# A nanobody against a translation elongation factor-like protein

The nanobody covered a surface of strands and adjoining loops on a translation elongation factor-like protein from unclassified Candidatus Altiarchaeales. Acidic and basic side chains lay there among hydrophobic patches. The structures and effects on binding described here came from prediction, so they are presumably fair guesses, but none was measured.

Target, possibly a single domain of the protein: MVEKQKVGEVFTYFAKPCVAGIKVTDGFLEIGDKILIRGHTTNFEQFIESMQIEHKPIQRAEAGQSIGVKVRERVRPHDVVYKIQANG

Starting nanobody: EVQLVESGGGLVQPGGSLTLSCAASGFTSSPVLLAWYRQAPGKKRELVAGVTVRGKTMYMDSVKGRFTISRDNAKNSVYLQMNSLRAEDTAVYYCAAWTLLGGPWGRVYWGQGTLVTVSS

The two are predicted to dock like this:
């Protein structure tokens, strides 16, 4: 069974471009990671296809950074972001 | 000029195999992600498999163990080996290339699609 690790929290959502504003709090995120976003009204998984910081696209985000991630469903502030990790 | 050229689609029986190919040209550097998406009639387009420029692969759950994605960075080509095909795999398959250039989100480029039909 794969583990999940909290890596961040949603702080905002931009509906027109379908972008979650995420503060990375632990670990890192990169293109190709599988994430779970979960909150009171939110529960879905996706792969990260695109993310940005300060209007520039990036491949990897570290703890302490606030990033934009394109998401397939609406998210809300305080939703928790987990990275889903497979063993090995 | 950026071009994505897909090939390899066709009609195949359940349990059969196909290899999809996509040649990506016109890029000044390797796309950060090359991926295959599919869209069945009446359904939303969905990610099937992807591979990053560093070799990290991703697969939708229903194709794990049956499909294998690979890329050739020198040619900017991506391949999808599809084995043990099922009727539910019937869709138009699109090659996509995600770049870090062309805007604040980078840019995604799409091919025209290649039809895969799995039918008796």
């Amino acid at each position: 069974m794969v583990e999940k690790q909290k890596v961040g929290e949603v702080f905002t959502y931009f509906a027109k471009p379908c972008v979650a504003g995420i503060k990375v709090t632990d670990g890192f995120l990169e293109i190709g990671d599988k994430i779970l976003i979960r909150g009171h009204t939110t529960n879905f998984e996706q792969f990260i296809e695109s993310m940005q910081i300060e209007h520039k696209p990036i491949q990897r985000a570290e703890a302490g950074q606030s990033i934009g991630v394109k998401v397939r469903e609406r998210v809300r502030p305080h939703d928790v972001v987990y990275k889903i990790q497979a063993n090995g | 000029e950026v071009q994505l050229v897909e090939s390899g689609g066709g009609l195949v029986q359940p349990g059969g195999s196909l290899t999809l190919s996509c040649a990506a040209s016109g890029f000044t550097s390797s796309p950060v992600l090359l991926a295959w998406y599919r869209q069945a009639p009446g359904k939303k387009r969905e990610l099937v498999a992807g591979v990053t420029v560093r070799g990290k692969t991703m697969y939708m759950d229903s194709v794990k163990g049956r499909f294998t994605i690979s890329r050739d960075n020198a040619k900017n080509s991506v391949y999808l080996q599809m084995n043990s095909l099922r009727a539910e795999d019937t869709a138009v398959y699109y090659c996509a290339a995600w770049t870090l250039l062309g805007g604040p989100w980078g840019r995604v480029y799409w091919g025209q699609g290649t039809l895969v039909t799995v039918s008796s």

Residues are numbered sequentially along each chain, with no antibody numbering scheme. In the starting model, the binder's first binding loop, CDR1, lay against target Ile31, Glu49 and Gln59. CDR2 met the target from Glu30 to Asp33 and at Phe47, while CDR3 reached across target residues 49 to 59 and onto the strands bearing Val19 and Gly68 to Lys70. The framework contacted target Lys34, Phe47 and Glu49.

Each design was made from the working design, the best so far, and compared with it. The starting nanobody held that role first.

## CDR1 and the CDR3 contact with the strands

The predicted effect of threonine in place of Leu33 was much weaker binding. The leucine, in CDR1, had rested against target Ile31 and Glu49, whereas the mutant could not be placed reliably on the target. A shorter, more polar side chain may have failed to cover that surface. The working design was unchanged.

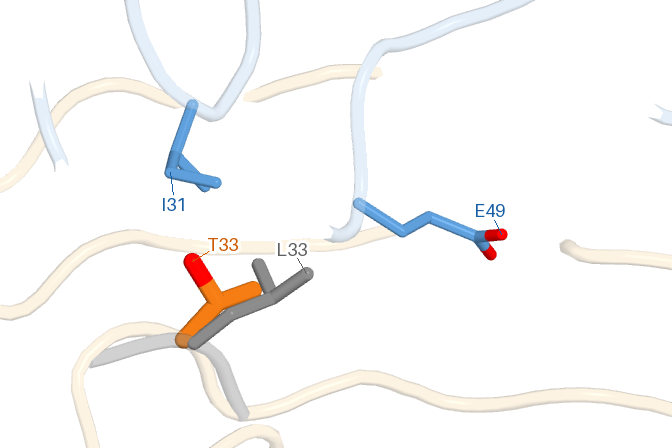
Threonine (new, orange) in place of Leu33 (old, gray), overlaid on the earlier pose beside target Ile31 and Glu49 (blue). Throughout, dashed lines are the polar contacts of just the one model drawn; the text counts only contacts that most of the models share.

Histidine in place of Trp105, together with isoleucine in place of Gly106, left the nanobody a far weaker binder in the prediction. In CDR3, the tryptophan had lain against target Val19, Met51, Gln52 and Gly68 to Lys70, with a backbone hydrogen bond to Ser50, and the glycine had grazed target Pro57. No dependable complex emerged. Either the smaller, more polar ring or the bulk added beside it could have been responsible, and neither mutation was kept.

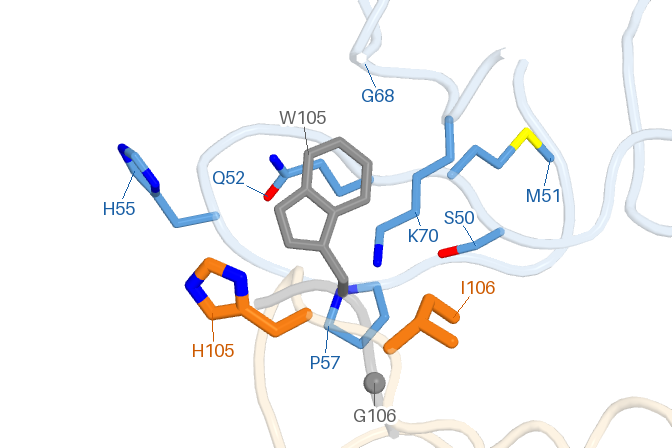
Histidine in place of Trp105 and isoleucine in place of Gly106, overlaid on the earlier pose near target Met51, Gln52, Pro57 and Lys70.

## CDR2 and CDR3 at the target's loops

Carrying proline in place of Lys56, the binder formed a modelled interaction far weaker than that of the working design. This CDR2 lysine had made salt bridges with target Glu30 and Asp33 and leaned on Gly32. The mutant's position was uncertain, but proline has no charge to offer that acidic patch and may also have distorted the backbone. Lysine stayed.

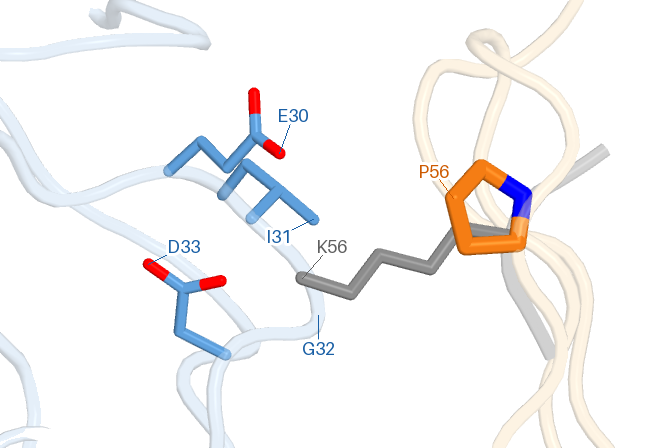
Proline in place of Lys56, superimposed on the earlier pose with target Glu30 to Asp33.

With leucine in place of Thr52, binding was expected to weaken. The threonine, also in CDR2, had sat against target Ile31, and the leucine design gave no trustworthy arrangement to compare. Although leucine usually suits a hydrophobic neighbour, it may have been too large for this space. The mutation was dropped.

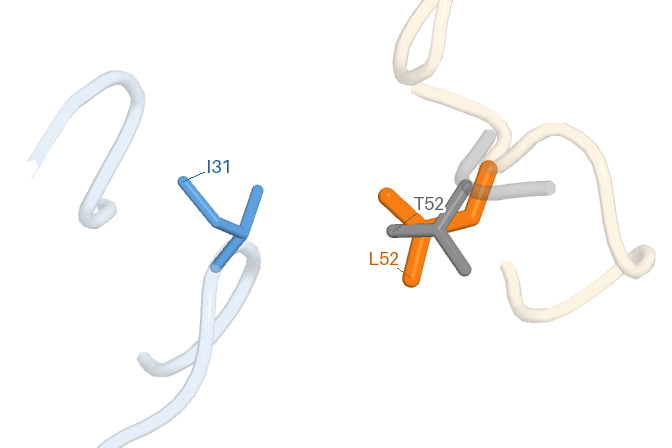
Leucine in place of Thr52, beside target Ile31.

Leucine in place of Thr52, combined with isoleucine in place of Leu100, made for a much weaker predicted binder. The binder's Thr52 had met target Ile31, and its CDR3 Leu100 had met target Pro57 and Gln59; the new contacts could not be assigned. The loss exceeded that of the position 52 mutation alone, suggesting that isoleucine, which branches nearer the backbone, fitted poorly in this background. Both were discarded.

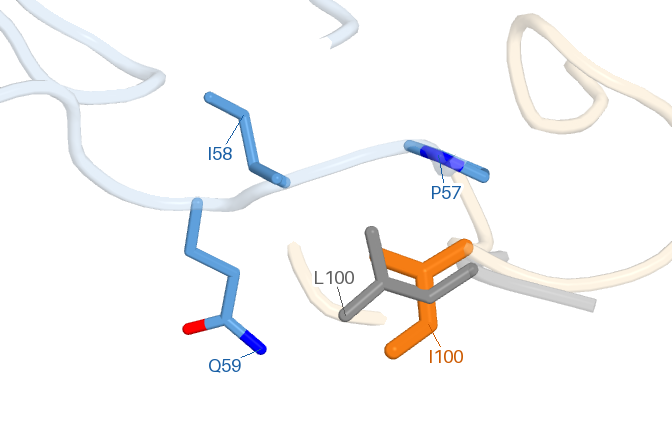
Isoleucine in place of Leu100, with target Pro57, Ile58 and Gln59.

With phenylalanine in place of Lys56, the computed interaction was far weaker than the working design's. No binding mode stood out, and an uncharged ring could not have reproduced the lysine's salt bridges to target Glu30 and Asp33. Hydrophobic bulk appeared to be no substitute for charge, and the mutation was rejected.

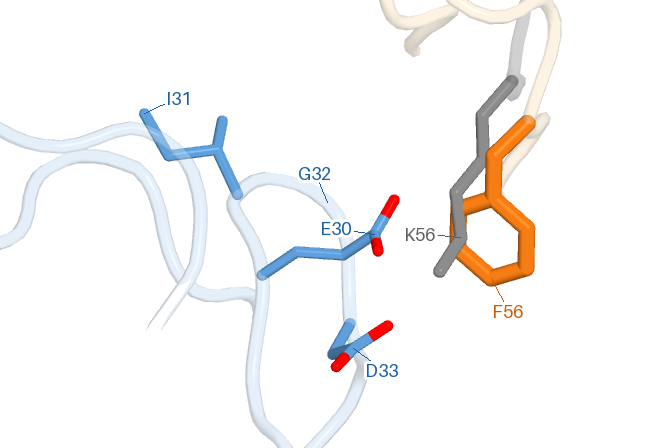
Phenylalanine in place of Lys56, near target Glu30, Gly32 and Asp33.

The expected effect of asparagine in place of Lys56 was a large loss of binding. Asparagine is polar but short and neutral, and this design also lacked a reliable placement. Taken with proline and phenylalanine, it suggested that target Glu30 and Asp33 favored a positive charge on a long side chain. The working design kept its lysine.

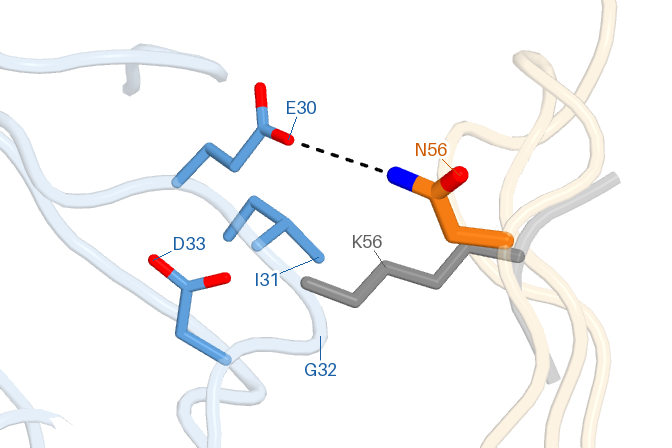
Asparagine in place of Lys56, with target Glu30 to Asp33.

Arginine in place of Gly106 left a binder predicted to be much weaker. The glycine had only brushed target Pro57, so that contact hardly explained the loss, and the mutant's contacts were uncertain. Both designs with a large residue here had fared badly, perhaps because CDR3 needed glycine's small size or backbone freedom. Glycine was retained.

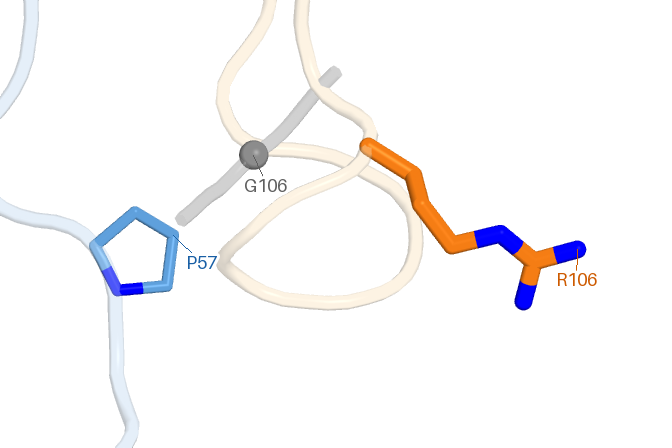
Arginine in place of Gly106, overlaid on the earlier pose beside target Pro57.

Carrying alanine in place of Tyr59, the binder formed a predicted interaction that roughly matched the working design's. Either side chain at this CDR2 position made only glancing contact with target Phe47, so the ring seemed to contribute little. Elsewhere, binder Arg54 gained a salt bridge with target Glu30, without evident net benefit. The starting nanobody remained the working design.

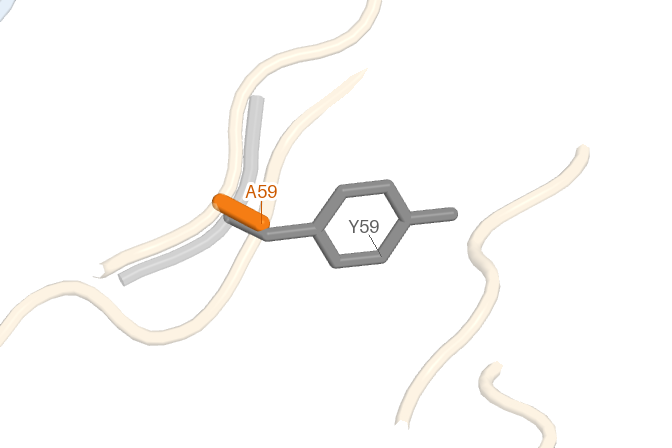
Alanine in place of Tyr59, with no target residue near enough to draw.

## The patch around target Met51 and the rim at Gln59

The predicted effect of phenylalanine in place of Trp105 was stronger binding. Phenylalanine preserved the contacts with target Val19, Met51, Gln52 and Gly68 to Lys70, and it rested against target Ser50 where there had been a backbone hydrogen bond. The compact, nonpolar ring may have settled more easily into this patch, though the contacts gave no clear reason for the gain. This became the working design.

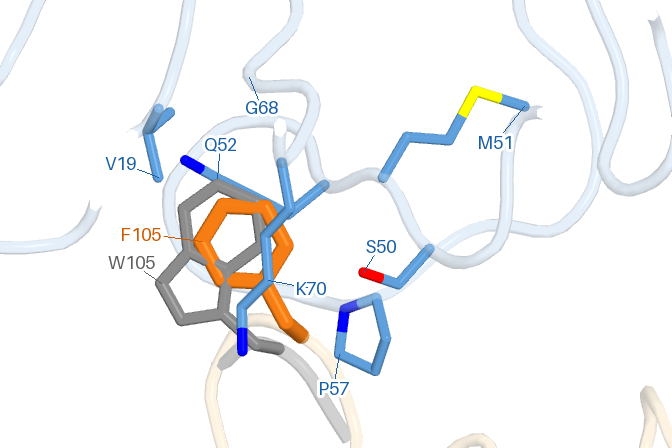
Phenylalanine in place of Trp105, among target Val19, Ser50, Met51, Gln52, Gly68 and Lys70.

Isoleucine in place of Val53 left the nanobody about as good a binder in the model. The CDR2 valine had just reached target Gln59, and the isoleucine made no consistent contact. The extra carbon apparently found nothing to cover, and the mutation was not carried forward.

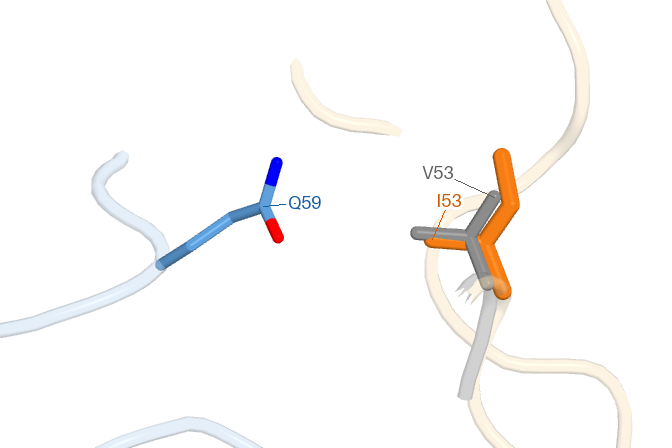
Isoleucine in place of Val53, near target Gln59.

## CDR3 around target Glu49, Ser50 and Pro57

Carrying arginine in place of Trp98, the binder formed a computed interaction stronger than that of the working design. The tryptophan had lain against target Glu49 and Ser50. Arginine kept the Ser50 contact and made a hydrogen bond to the backbone of Glu49, although binder Tyr37 stopped packing against that glutamate. A long, flexible hydrogen-bond donor seemed to suit this polar spot better than a rigid ring. No salt bridge to Glu49 appeared, despite the opposite charges. Arg98 joined Phe105 in the working design.

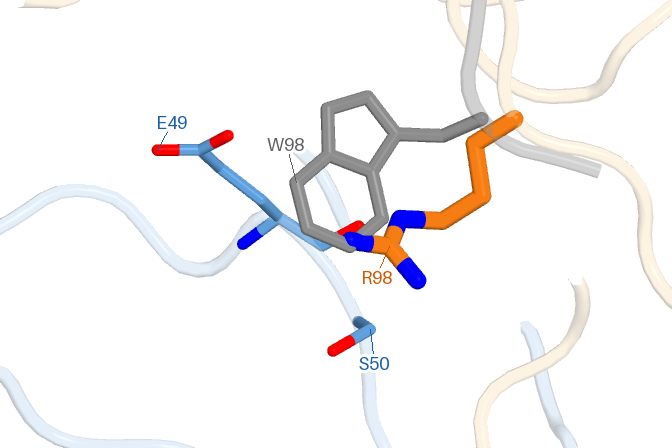
Arginine in place of Trp98, beside target Glu49 and Ser50.

With glutamate in place of Leu101 and aspartate in place of Arg107, binding was predicted to strengthen. Neither original CDR3 residue had held a steady contact; afterwards the glutamate skimmed target Pro57 and the aspartate still had no regular partner. Elsewhere, binder Tyr37 regained its packing against target Glu49, and binder Leu100 reached target Ile58. The more acidic loop may have sat differently, but neither mutation could be credited separately. Both entered the working design.

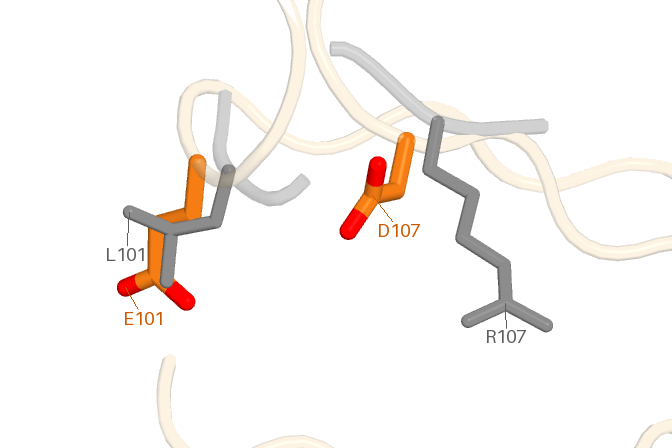
Glutamate in place of Leu101 and aspartate in place of Arg107, with no target residue close enough to show.

Glutamate in place of Arg98 made the nanobody a weaker predicted binder. It still lay against target Ser50, but the hydrogen bond to the backbone of target Glu49 was gone. A carboxylate cannot donate that bond, which plausibly accounted for the loss. Arginine stayed.

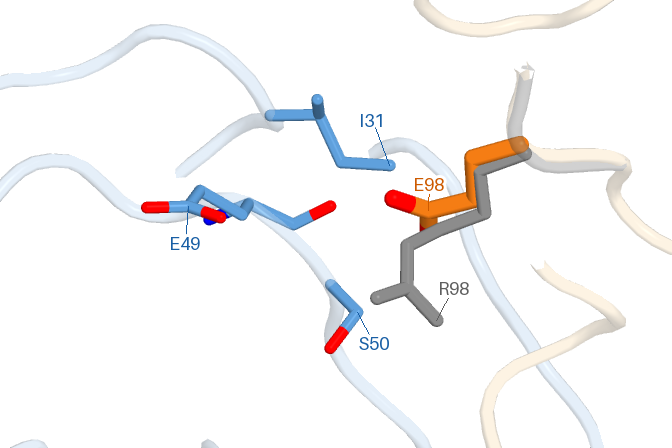
Glutamate in place of Arg98, with target Ile31, Glu49 and Ser50.

With leucine in place of Arg98, the modelled interaction was far weaker than the working design's. Leucine likewise kept the contact with target Ser50 and lost the bond to Glu49. The salt bridge from binder Arg54 to target Glu30, present in the working design by then, also disappeared. Since neutral leucine fared worse than glutamate, charge alone could not explain this position; polarity and hydrogen bonding probably mattered. The mutation was set aside.

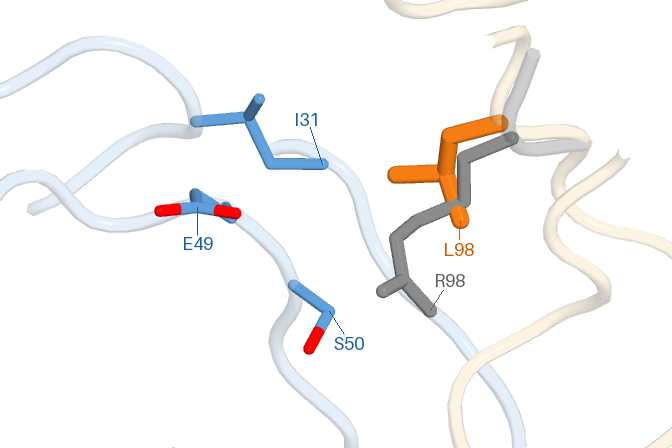
Leucine in place of Arg98, near target Ile31, Glu49 and Ser50.

## The margins of CDR2 and CDR3

The expected effect of serine in place of Arg54 was that binding became neither stronger nor weaker. The CDR2 arginine had paired with target Glu30 and rested on Gln59, but it had also sat near the like charge of target Arg60. Serine kept only a faint touch on Gln59. Relief of the repulsion may have offset the lost attraction, and the working design was left as it was.

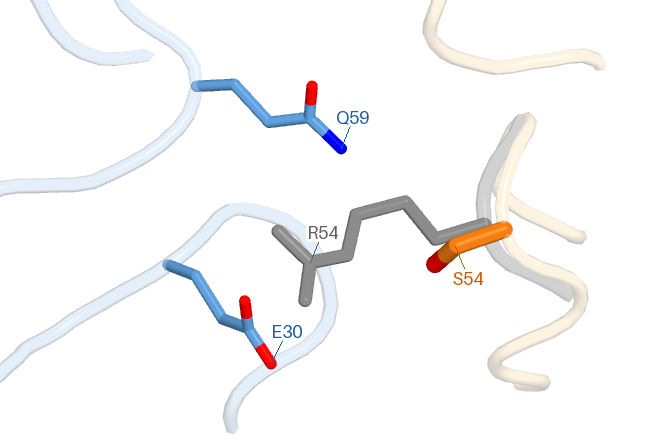
Serine in place of Arg54, with target Glu30 and Gln59.

Alanine in place of Val108 left an about equally good binder in the prediction. Neither residue made lasting contact with the target, consistent with a CDR3 position outside the interface. Binder Arg98 came near the positive charge of target Lys70, at no apparent cost. Valine was kept.

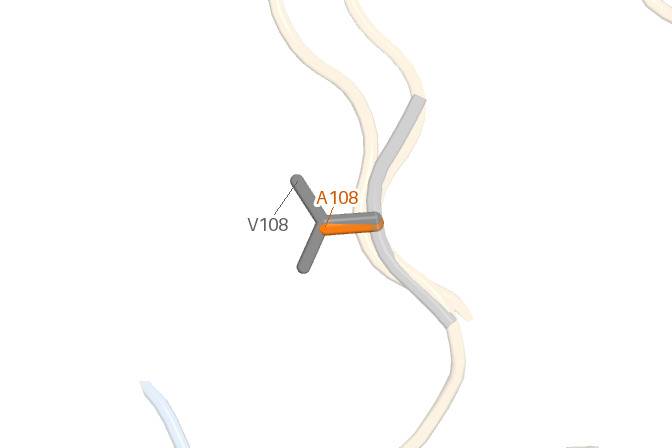
Alanine in place of Val108, with no target residue within drawing range.

## The aromatic contact at target Met51

Carrying tryptophan in place of Phe105, the binder formed a predicted interaction about equal to that of the working design. Both rings lay against target Val19, Ser50 to Gln52 and Gly68 to Lys70, and the starting design's backbone hydrogen bond to Ser50 did not return. Phenylalanine's earlier advantage may therefore have depended on the rest of CDR3, which had since changed. The working design retained Phe105.

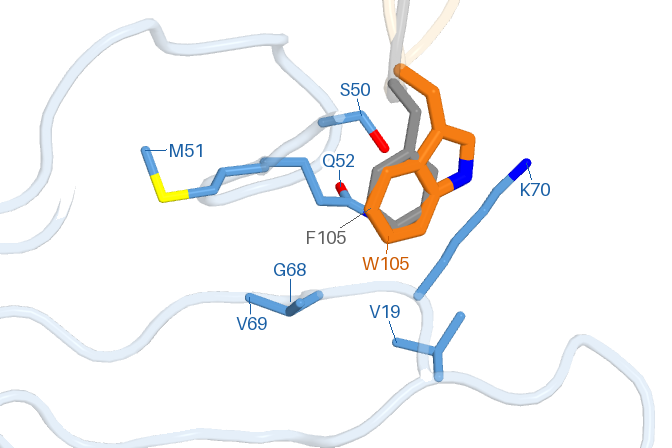
Tryptophan in place of Phe105, among target Val19, Ser50 to Gln52 and Gly68 to Lys70.

## The whole interface

The best design carried arginine in place of Trp98, glutamate in place of Leu101, phenylalanine in place of Trp105 and aspartate in place of Arg107, all in CDR3. It was predicted to bind far better than the starting nanobody, and its interface was modelled with confidence.

Final nanobody: EVQLVESGGGLVQPGGSLTLSCAASGFTSSPVLLAWYRQAPGKKRELVAGVTVRGKTMYMDSVKGRFTISRDNAKNSVYLQMNSLRAEDTAVYYCAARTLEGGPFGDVYWGQGTLVTVSS

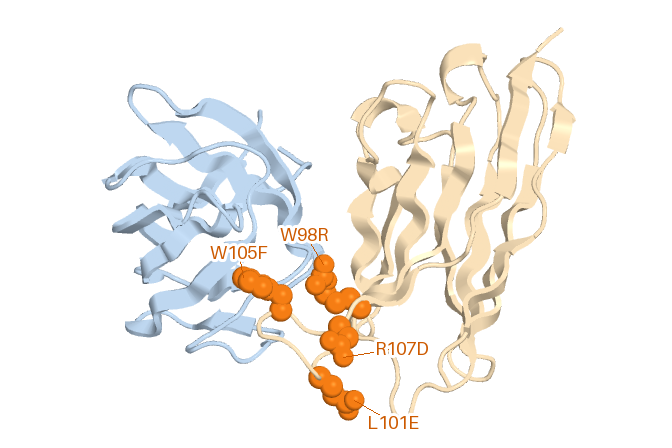
The final complex, with the target pale blue, the binder pale orange and the side chains that differ from the start as orange spheres.

The predictions favored a binder with lysine at position 56 for target Glu30 and Asp33, arginine at 98 for the backbone of target Glu49, and phenylalanine or tryptophan at 105 for the patch around target Met51. They also favored keeping the binder's Leu33, Thr52 and Gly106, and probably Leu100. The acidic pair at binder positions 101 and 107 helped when introduced together, apparently indirectly. Binder Val32, Tyr37, Leu47, Met58, Asp61 and Pro104 made contacts too, but were never varied.

The mutations tried at binder positions 53, 54, 59 and 108 made little predicted difference, even when a salt bridge was lost. The predictions argued against removing the charge at 56, placing glutamate or leucine at 98, putting a short polar residue at 33, and adding bulk at 52 or 106.